The target was a thioredoxin family protein from Bacteroidota, or possibly one domain of it, with this sequence: MGDKTEPLLLLDFQATWCEPCKWSEPVMEQVLRHFGDRIVLEKIDIDKFPERAREFHVLSVPTFVLLRDGKEIWRYRGFDSAPAMIRMMEPLLSV

The starting nanobody, numbered sequentially along its chain, was: DVQLVESGGGLVQPGGSLRLSCAASGDISNIERSGWYRQAPGKQRELVATITSGGIINYADSVKGRFTISRDNAKNTVYLQMNSLRPEDTAVYYCNAIKRITPYILMLYWGQGTLVTVSS

The two are predicted to dock like this:
Amino acid sequence: MGDKTEPLLLLDFQATWCEPCKWSEPVMEQVLRHFGDRIVLEKIDIDKFPERAREFHVLSVPTFVLLRDGKEIWRYRGFDSAPAMIRMMEPLLSV
Amino acid sequence: DVQLVESGGGLVQPGGSLRLSCAASGDISNIERSGWYRQAPGKQRELVATITSGGIINYADSVKGRFTISRDNAKNTVYLQMNSLRPEDTAVYYCNAIKRITPYILMLYWGQGTLVTVSS
């Protein structure tokens, strides 16, 4: 890393027809609030951006992919409670 | 797991009709949405039509009024009736199914595609 802490990029692969994706929104709002400026969320519609979904081999929705310097360091298919998501991600974001 | 097999593609003149079929087999429980996508040479894959398990149907604007999606639950088959075909409908057509594998995960399944060529 450099001499400043850049946020990690969290990709949220989703679709307009995906009901679990809608259910994950309040959970991910809590996750984003917990990590603050350490992560930035980017939502990616798999129907509008199929090449990005292919690049990351996304076979299910929702799928979350955490990137550091453009490199995948973690992924999760579906979602869990906010505490569980935070618990999985905290070691990856610790400074 | 889920296998999807398309059929019905071929060569047709402008203004003609074709009917595509997508037969599903394997563990087909909990399929919530089926549909058709297409990919023309040099273009990204695009959505054509979808039908949900509850019978909700959606079409891309470019095919509304010309294409009809339907489902035969007894045969586990989804159809795409394509009428008034145009050269711009030339593409490989892919069947897709969306299966709920947990309350929180929707899995995507694809067929291998069937070629439709509209040419005089």

All structures and binding effects described here were predicted by computation, and none was measured.

The first mutant carried L106F in CDR3. In the starting design, which served as the baseline, L106 lay against the target's W17, C18 and P20, and its main chain was hydrogen bonded to that of the target's V61. The mutation was expected to hurt badly. Phenylalanine kept the same neighbors and the same bond, so no lost contact explained the result. Most likely a broad, rigid ring fitted this spot less comfortably than leucine did.

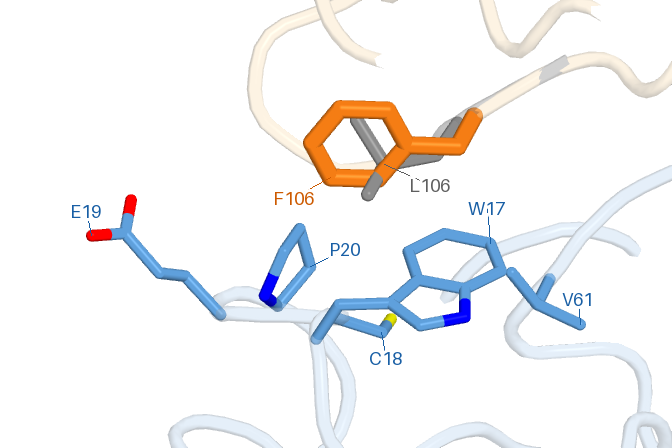
L106F is shown with the old side chain in gray, the new one in orange, and the target's W17, C18, E19, P20 and V61 in blue. These views use one predicted model apiece and draw its polar contacts as dashes; the text counts only contacts that most of the models share.

Two residues along came L108K. The leucine had touched the target's W17, I46, S60 and V61, with a main-chain hydrogen bond to L59. This mutation was expected to hurt. Lysine stayed against W17 and formed a salt bridge with the target's D47, while the binder's Y104 picked up the target's W23, but the leucine's other contacts disappeared, including the bond to L59. An ion pair on the surface was probably poor compensation for nonpolar packing and a backbone anchor.

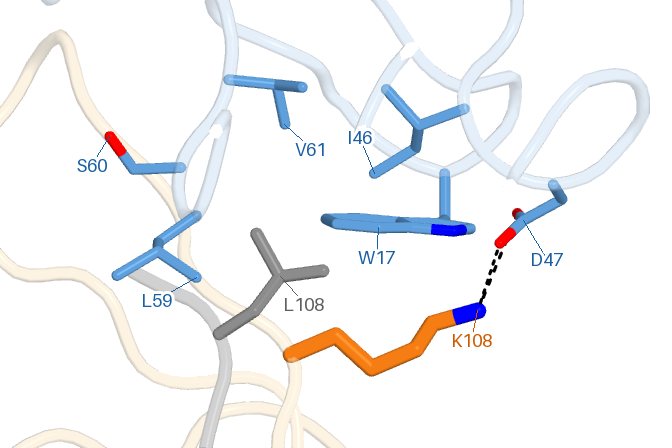
L108K is shown among the target's W17, I46, D47, L59, S60 and V61.

L106K put lysine in place of the leucine that rested on the target's W17, C18 and P20. The change was expected to hurt, and the nanobody adopted a different pose. K106 now lay by the target's D37 and V40, with a main-chain bond to L41. The move suggested that the original, largely nonpolar site had little to offer a charged amine.

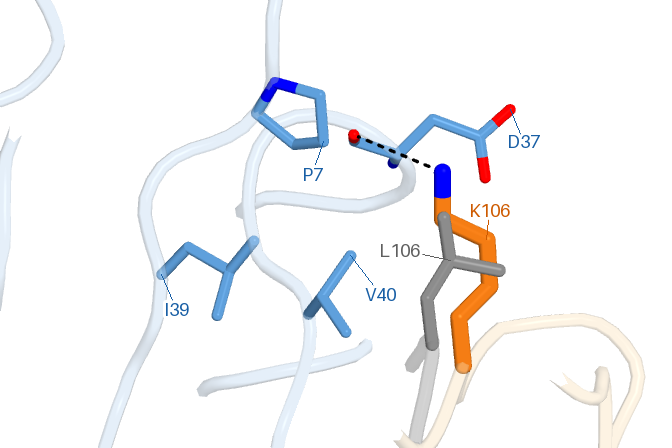
L106K is shown near the target's P7, D37, I39 and V40, with the old binder superimposed on the new pose.

Y104G+L108Y changed two CDR3 residues at once. Y104 had leaned on the target's F79, and L108 on its W17, I46, S60 and V61. Together the mutations were expected to hurt a great deal. G104 only grazed the target's P20, V61, P62 and G78. Y108 touched W17, I46, L59 and S60, kept the main-chain bond to L59 and added a hydrogen bond to the backbone of V58. Elsewhere, the binder's R100 lost its salt bridge to the target's E19. Uncovering F79, loosening the loop with glycine or crowding position 108 could each have contributed, and the pair could not be separated.

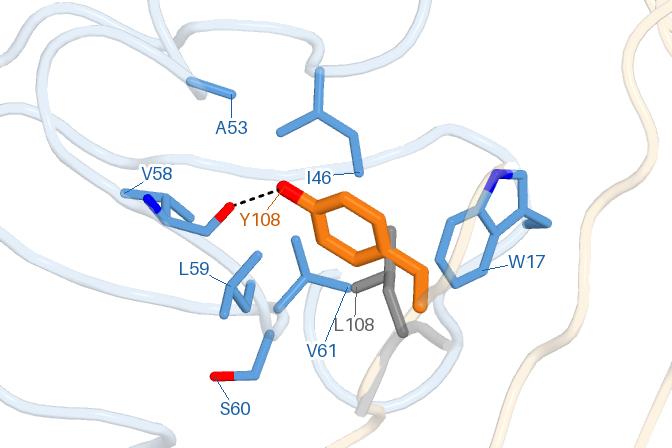
L108Y is shown with the target's W17, I46, A53, V58, L59, S60 and V61.

L106I swapped the leucine beside the target's W17, C18 and P20 for its isomer. It was expected to hurt. Isoleucine retained those contacts and the main-chain bond to V61, and also packed against that valine, so the contacts alone gave no reason for the loss. Since size and hydrophobicity were essentially unchanged, shape was the likely cause: isoleucine branches right next to the backbone, leucine one carbon farther out.

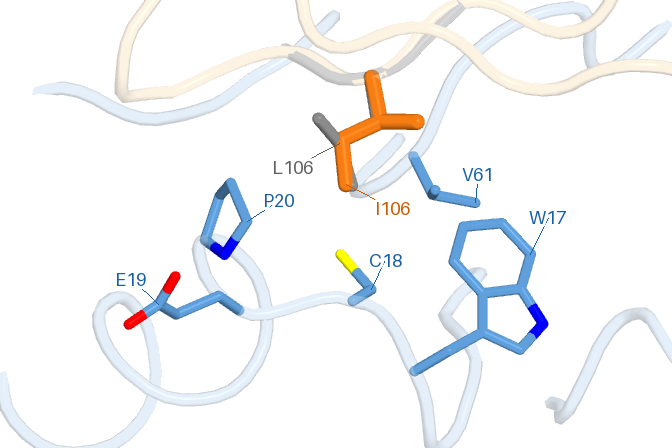
L106I is shown beside the target's W17, C18, E19, P20 and V61.

Next, Y104D replaced the tyrosine lying on the target's F79 with aspartate. This was expected to hurt severely, although D104 still touched F79. A short side chain holding its carboxylate close to both the loop backbone and an aromatic ring may have been hard to solvate, but the contacts did not establish that.

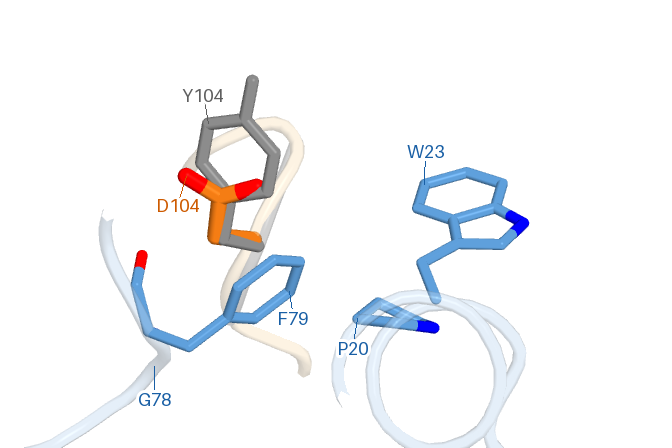
Y104D is shown with the target's P20, W23, G78 and F79.

In P103R+L108I, one mutation removed a CDR3 proline that merely brushed the target's P20 and W23. The other replaced the leucine touching the target's W17, I46, S60 and V61. The combination was expected to help, and it became the baseline. R103 remained as peripheral as the proline had been. I108 kept the main-chain bond to L59 and settled against L59, S60 and V61. Isoleucine favors an extended backbone, which may have suited that strand-like pairing, while losing the proline may have let the loop relax. Neither mutation was tried alone, so the gain belonged to the pair.

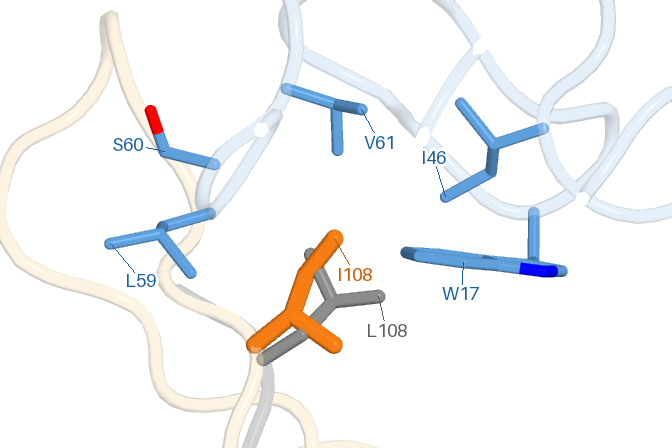
L108I is shown against the target's W17, I46, L59, S60 and V61.

I108F was made on this new baseline, where the isoleucine lay along the target's L59, S60 and V61. The mutation was expected to hurt. Phenylalanine kept those contacts and the main-chain bond, and reached the target's I46 and V58 as well. The binder's Y104 gained W23, but its framework residue Q44 came away from the target's P50 and E51. The larger ring had perhaps shifted the nanobody, gaining contact locally at the expense of the fit farther away.

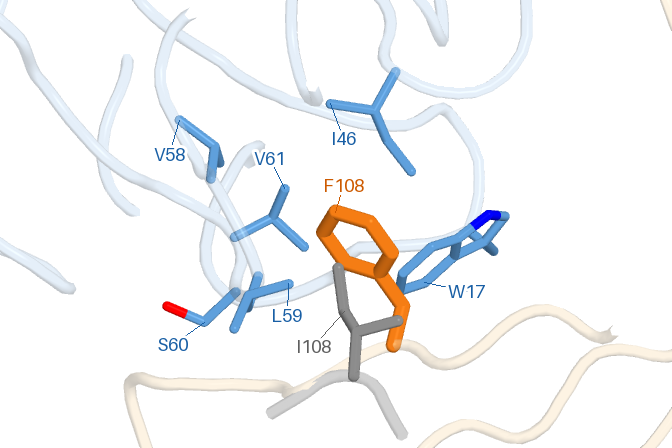
I108F is shown among the target's W17, I46, V58, L59, S60 and V61.

I98G removed a side chain near the beginning of CDR3 that had rested on the target's W17. It was expected to make little difference, and was not kept. Glycine hardly reached W17, and the surrounding contacts rearranged. The binder's R33 formed a salt bridge with the target's D47, Q39 hydrogen bonded to R54, and R100 met P20. Meanwhile the binder's Y37, Q44 and M107 lost their packing against D47, P50 and L59, respectively. These gains and losses may simply have canceled.

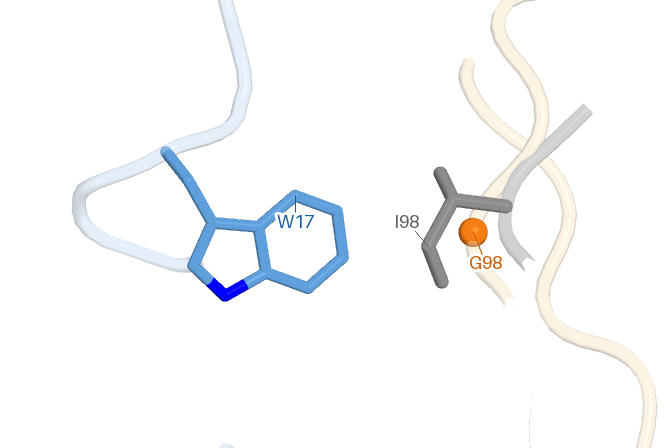
I98G is shown next to the target's W17.

L106P replaced a leucine that, in this baseline, touched the target's W17, C18, P20 and V61 and was bonded to the V61 backbone. The mutation was expected to hurt greatly, and the mutant could not be placed reliably on the target. With no trustworthy contacts to read, chemistry offered the best guess: proline has no amide hydrogen to donate and restricts the main chain, both awkward for a residue that pairs backbone to backbone.

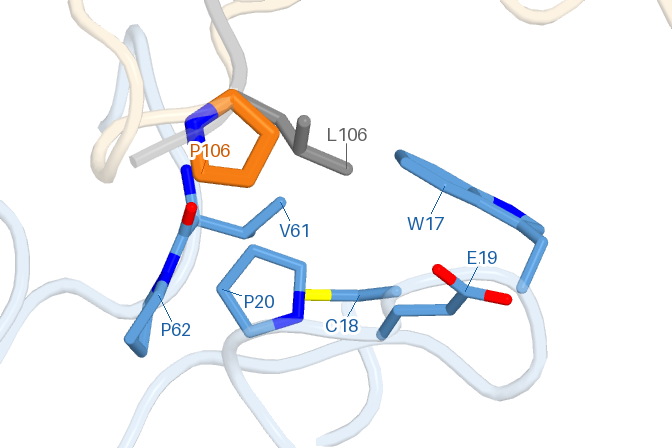
The L106P mutant is overlaid on the earlier design's pose, near the target's W17, C18, E19, P20, V61 and P62.

L106F was then tried again, now with R103 and I108 present, replacing the same leucine against the target's W17, C18, P20 and V61. Once more it was expected to hurt badly. This time the prediction gave no dependable binding arrangement. A large penalty in both backgrounds strengthened the inference that the site could not comfortably take the ring.

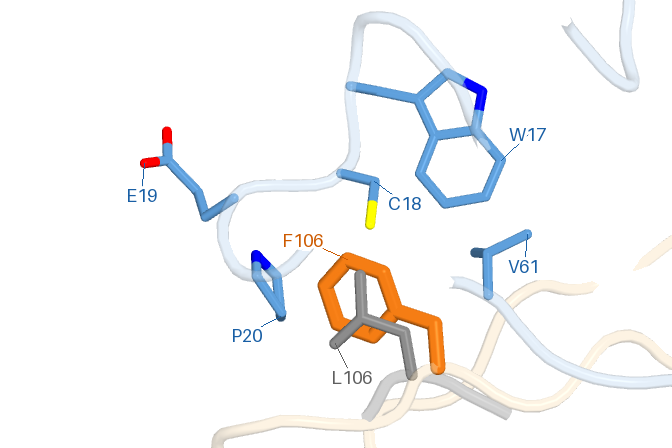
L106F is shown with the target's W17, C18, E19, P20 and V61.

Y104V exchanged the tyrosine on the target's F79 for valine. This mutation was expected to help, and it was carried into the baseline. V104 kept the contact with F79, while the binder's neighboring I105 lost touch with the target's G78. No added contact accounted for the gain. Evidently an aromatic partner for F79 was unnecessary, and a compact side chain may have sat more easily in this part of the loop.

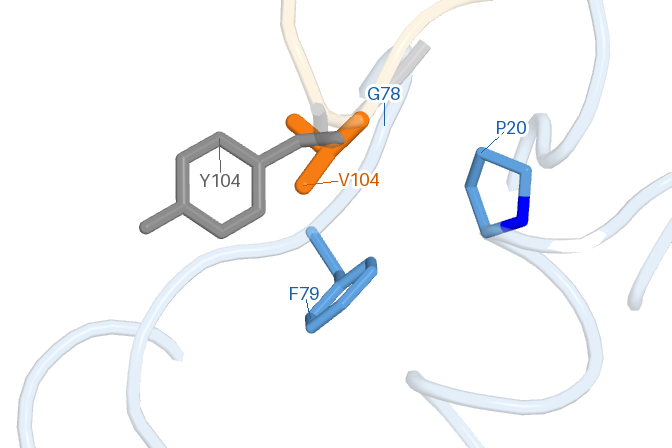
Y104V is shown beside the target's P20, G78 and F79.

V104Y+L106A restored the tyrosine in place of the valine on the target's F79, and shortened the leucine that met its W17, C18 and P20. The pair was expected to hurt. Y104 touched F79 and D80 and made a main-chain bond to F79. A106 kept the bond to V61 and the contact with P20, but no longer reached W17 or C18. The binder's R33 gained a salt bridge to D47 and its R100 touched P20, whereas M107 left L59, I108 left W17, and the binder's E32 came close to the similarly charged E19 of the target. Lost packing at 106 was a plausible cause, but the mutant also undid a favorable mutation, so alanine could not be given all the blame.

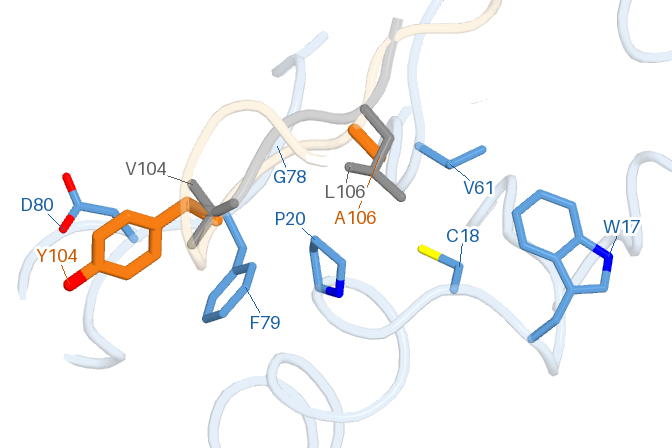
V104Y+L106A is shown with the target's W17, C18, P20, V61, G78, F79 and D80.

R33E reversed the charge of a CDR1 arginine that lay against the target's W17. It was expected to hurt a great deal. E33 made no lasting contact with the target, and the framework residue Y37 lost both its hydrogen bond and its packing with the target's D47. Arginine can lie flat on a tryptophan ring, and in some mutants this one had also paired with D47. Glutamate probably gave up the first interaction and repelled the aspartate, disturbing Y37 as well.

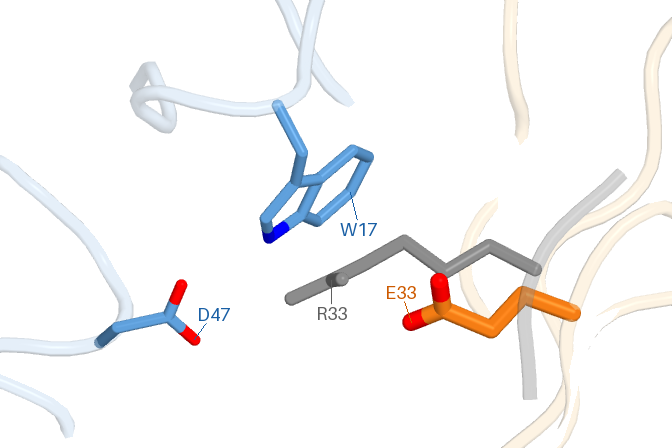
R33E is shown near the target's W17 and D47.

R100Q neutralized an arginine in CDR3. It had formed a salt bridge with the target's E19 in the starting design, but in this baseline it only skimmed E19, P20 and W23. The mutation was expected neither to help nor to hurt appreciably, and the baseline kept its arginine. Q100 found no consistent partner on the target, suggesting that the position contributed little by this stage.

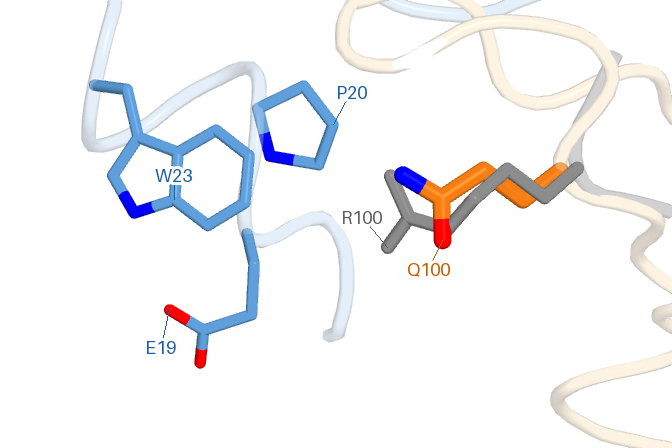
R100Q is shown with the target's E19, P20 and W23.

M107Q altered the residue between L106 and I108, a methionine lying against the target's L59 and S60. It was expected to help, and the mutant became the baseline. Q107 hydrogen bonded to the backbone of L59 and to the target's R77. A close approach between the binder's R45 and the target's R54, both positive, also disappeared. Glutamine has about the reach of methionine, but its amide can both donate and accept hydrogen bonds, which probably made it a better match for the polar groups here.

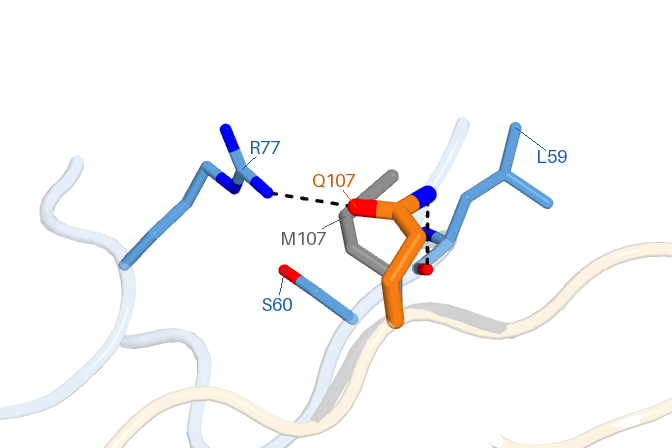
M107Q is shown among the target's L59, S60 and R77.

V104E put glutamate in place of the valine, which now touched the target's G78 and F79. Little change was expected, and valine was retained. E104 stayed on F79 but not G78, the binder's R103 came to rest on the target's W23, and the binder's R45 again approached R54. The contrast with the earlier aspartate showed that negative charge was not in itself excluded. Glutamate's extra methylene may have let it touch F79 while holding its charge out in solvent, although the two acids were tested in different backgrounds.

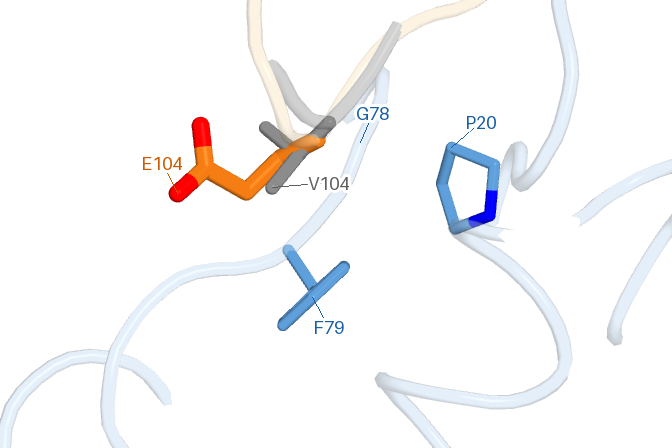
V104E is shown beside the target's P20, G78 and F79.

The best design overall carried P103R+Y104V+M107Q+L108I, all in CDR3. It had a confidently modelled interface and was expected to bind far better than the starting nanobody.

Its sequence was: DVQLVESGGGLVQPGGSLRLSCAASGDISNIERSGWYRQAPGKQRELVATITSGGIINYADSVKGRFTISRDNAKNTVYLQMNSLRPEDTAVYYCNAIKRITRVILQIYWGQGTLVTVSS

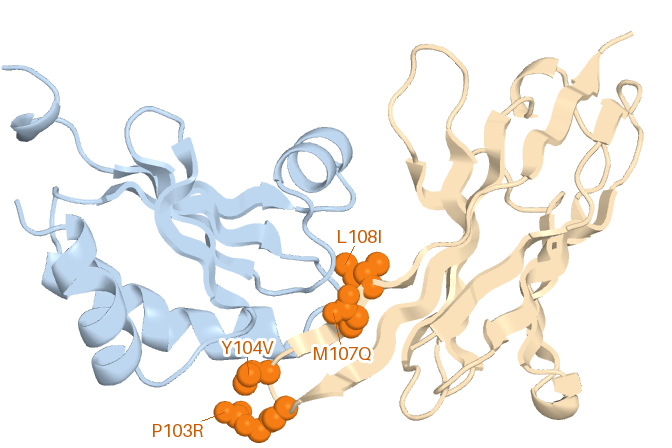
The whole final complex is shown with the target in pale blue, the binder in pale orange, and the side chains that differ from the start as orange spheres.

Taken together, the predictions favored a binder whose CDR3 paired with the target's backbone, through residue 106 to V61 and residue 108 to L59. At 106 they favored leucine, fitted against the target's W17, C18 and P20, and disfavored phenylalanine, isoleucine, lysine and proline. At 108 they favored a branched aliphatic side chain over lysine or an aromatic ring, with isoleucine entering the best design alongside R103. Between these nonpolar anchors, position 107 did better with a glutamine able to hydrogen bond to the target's L59 backbone and R77. Position 104, over the target's F79, did best with valine and about as well with glutamate, while aspartate was one to avoid.

Outside CDR3, the predictions favored keeping the binder's R33 on the target's W17, with Y37 bonded to D47, and strongly disfavored an acid at 33. The binder's positions 98 and 100 were forgiving of the substitutions tried. Throughout, a larger side chain or an extra contact was no guarantee of improvement: the predictions favored close fit around W17 and along L59 to V61, with the backbone pairing left intact.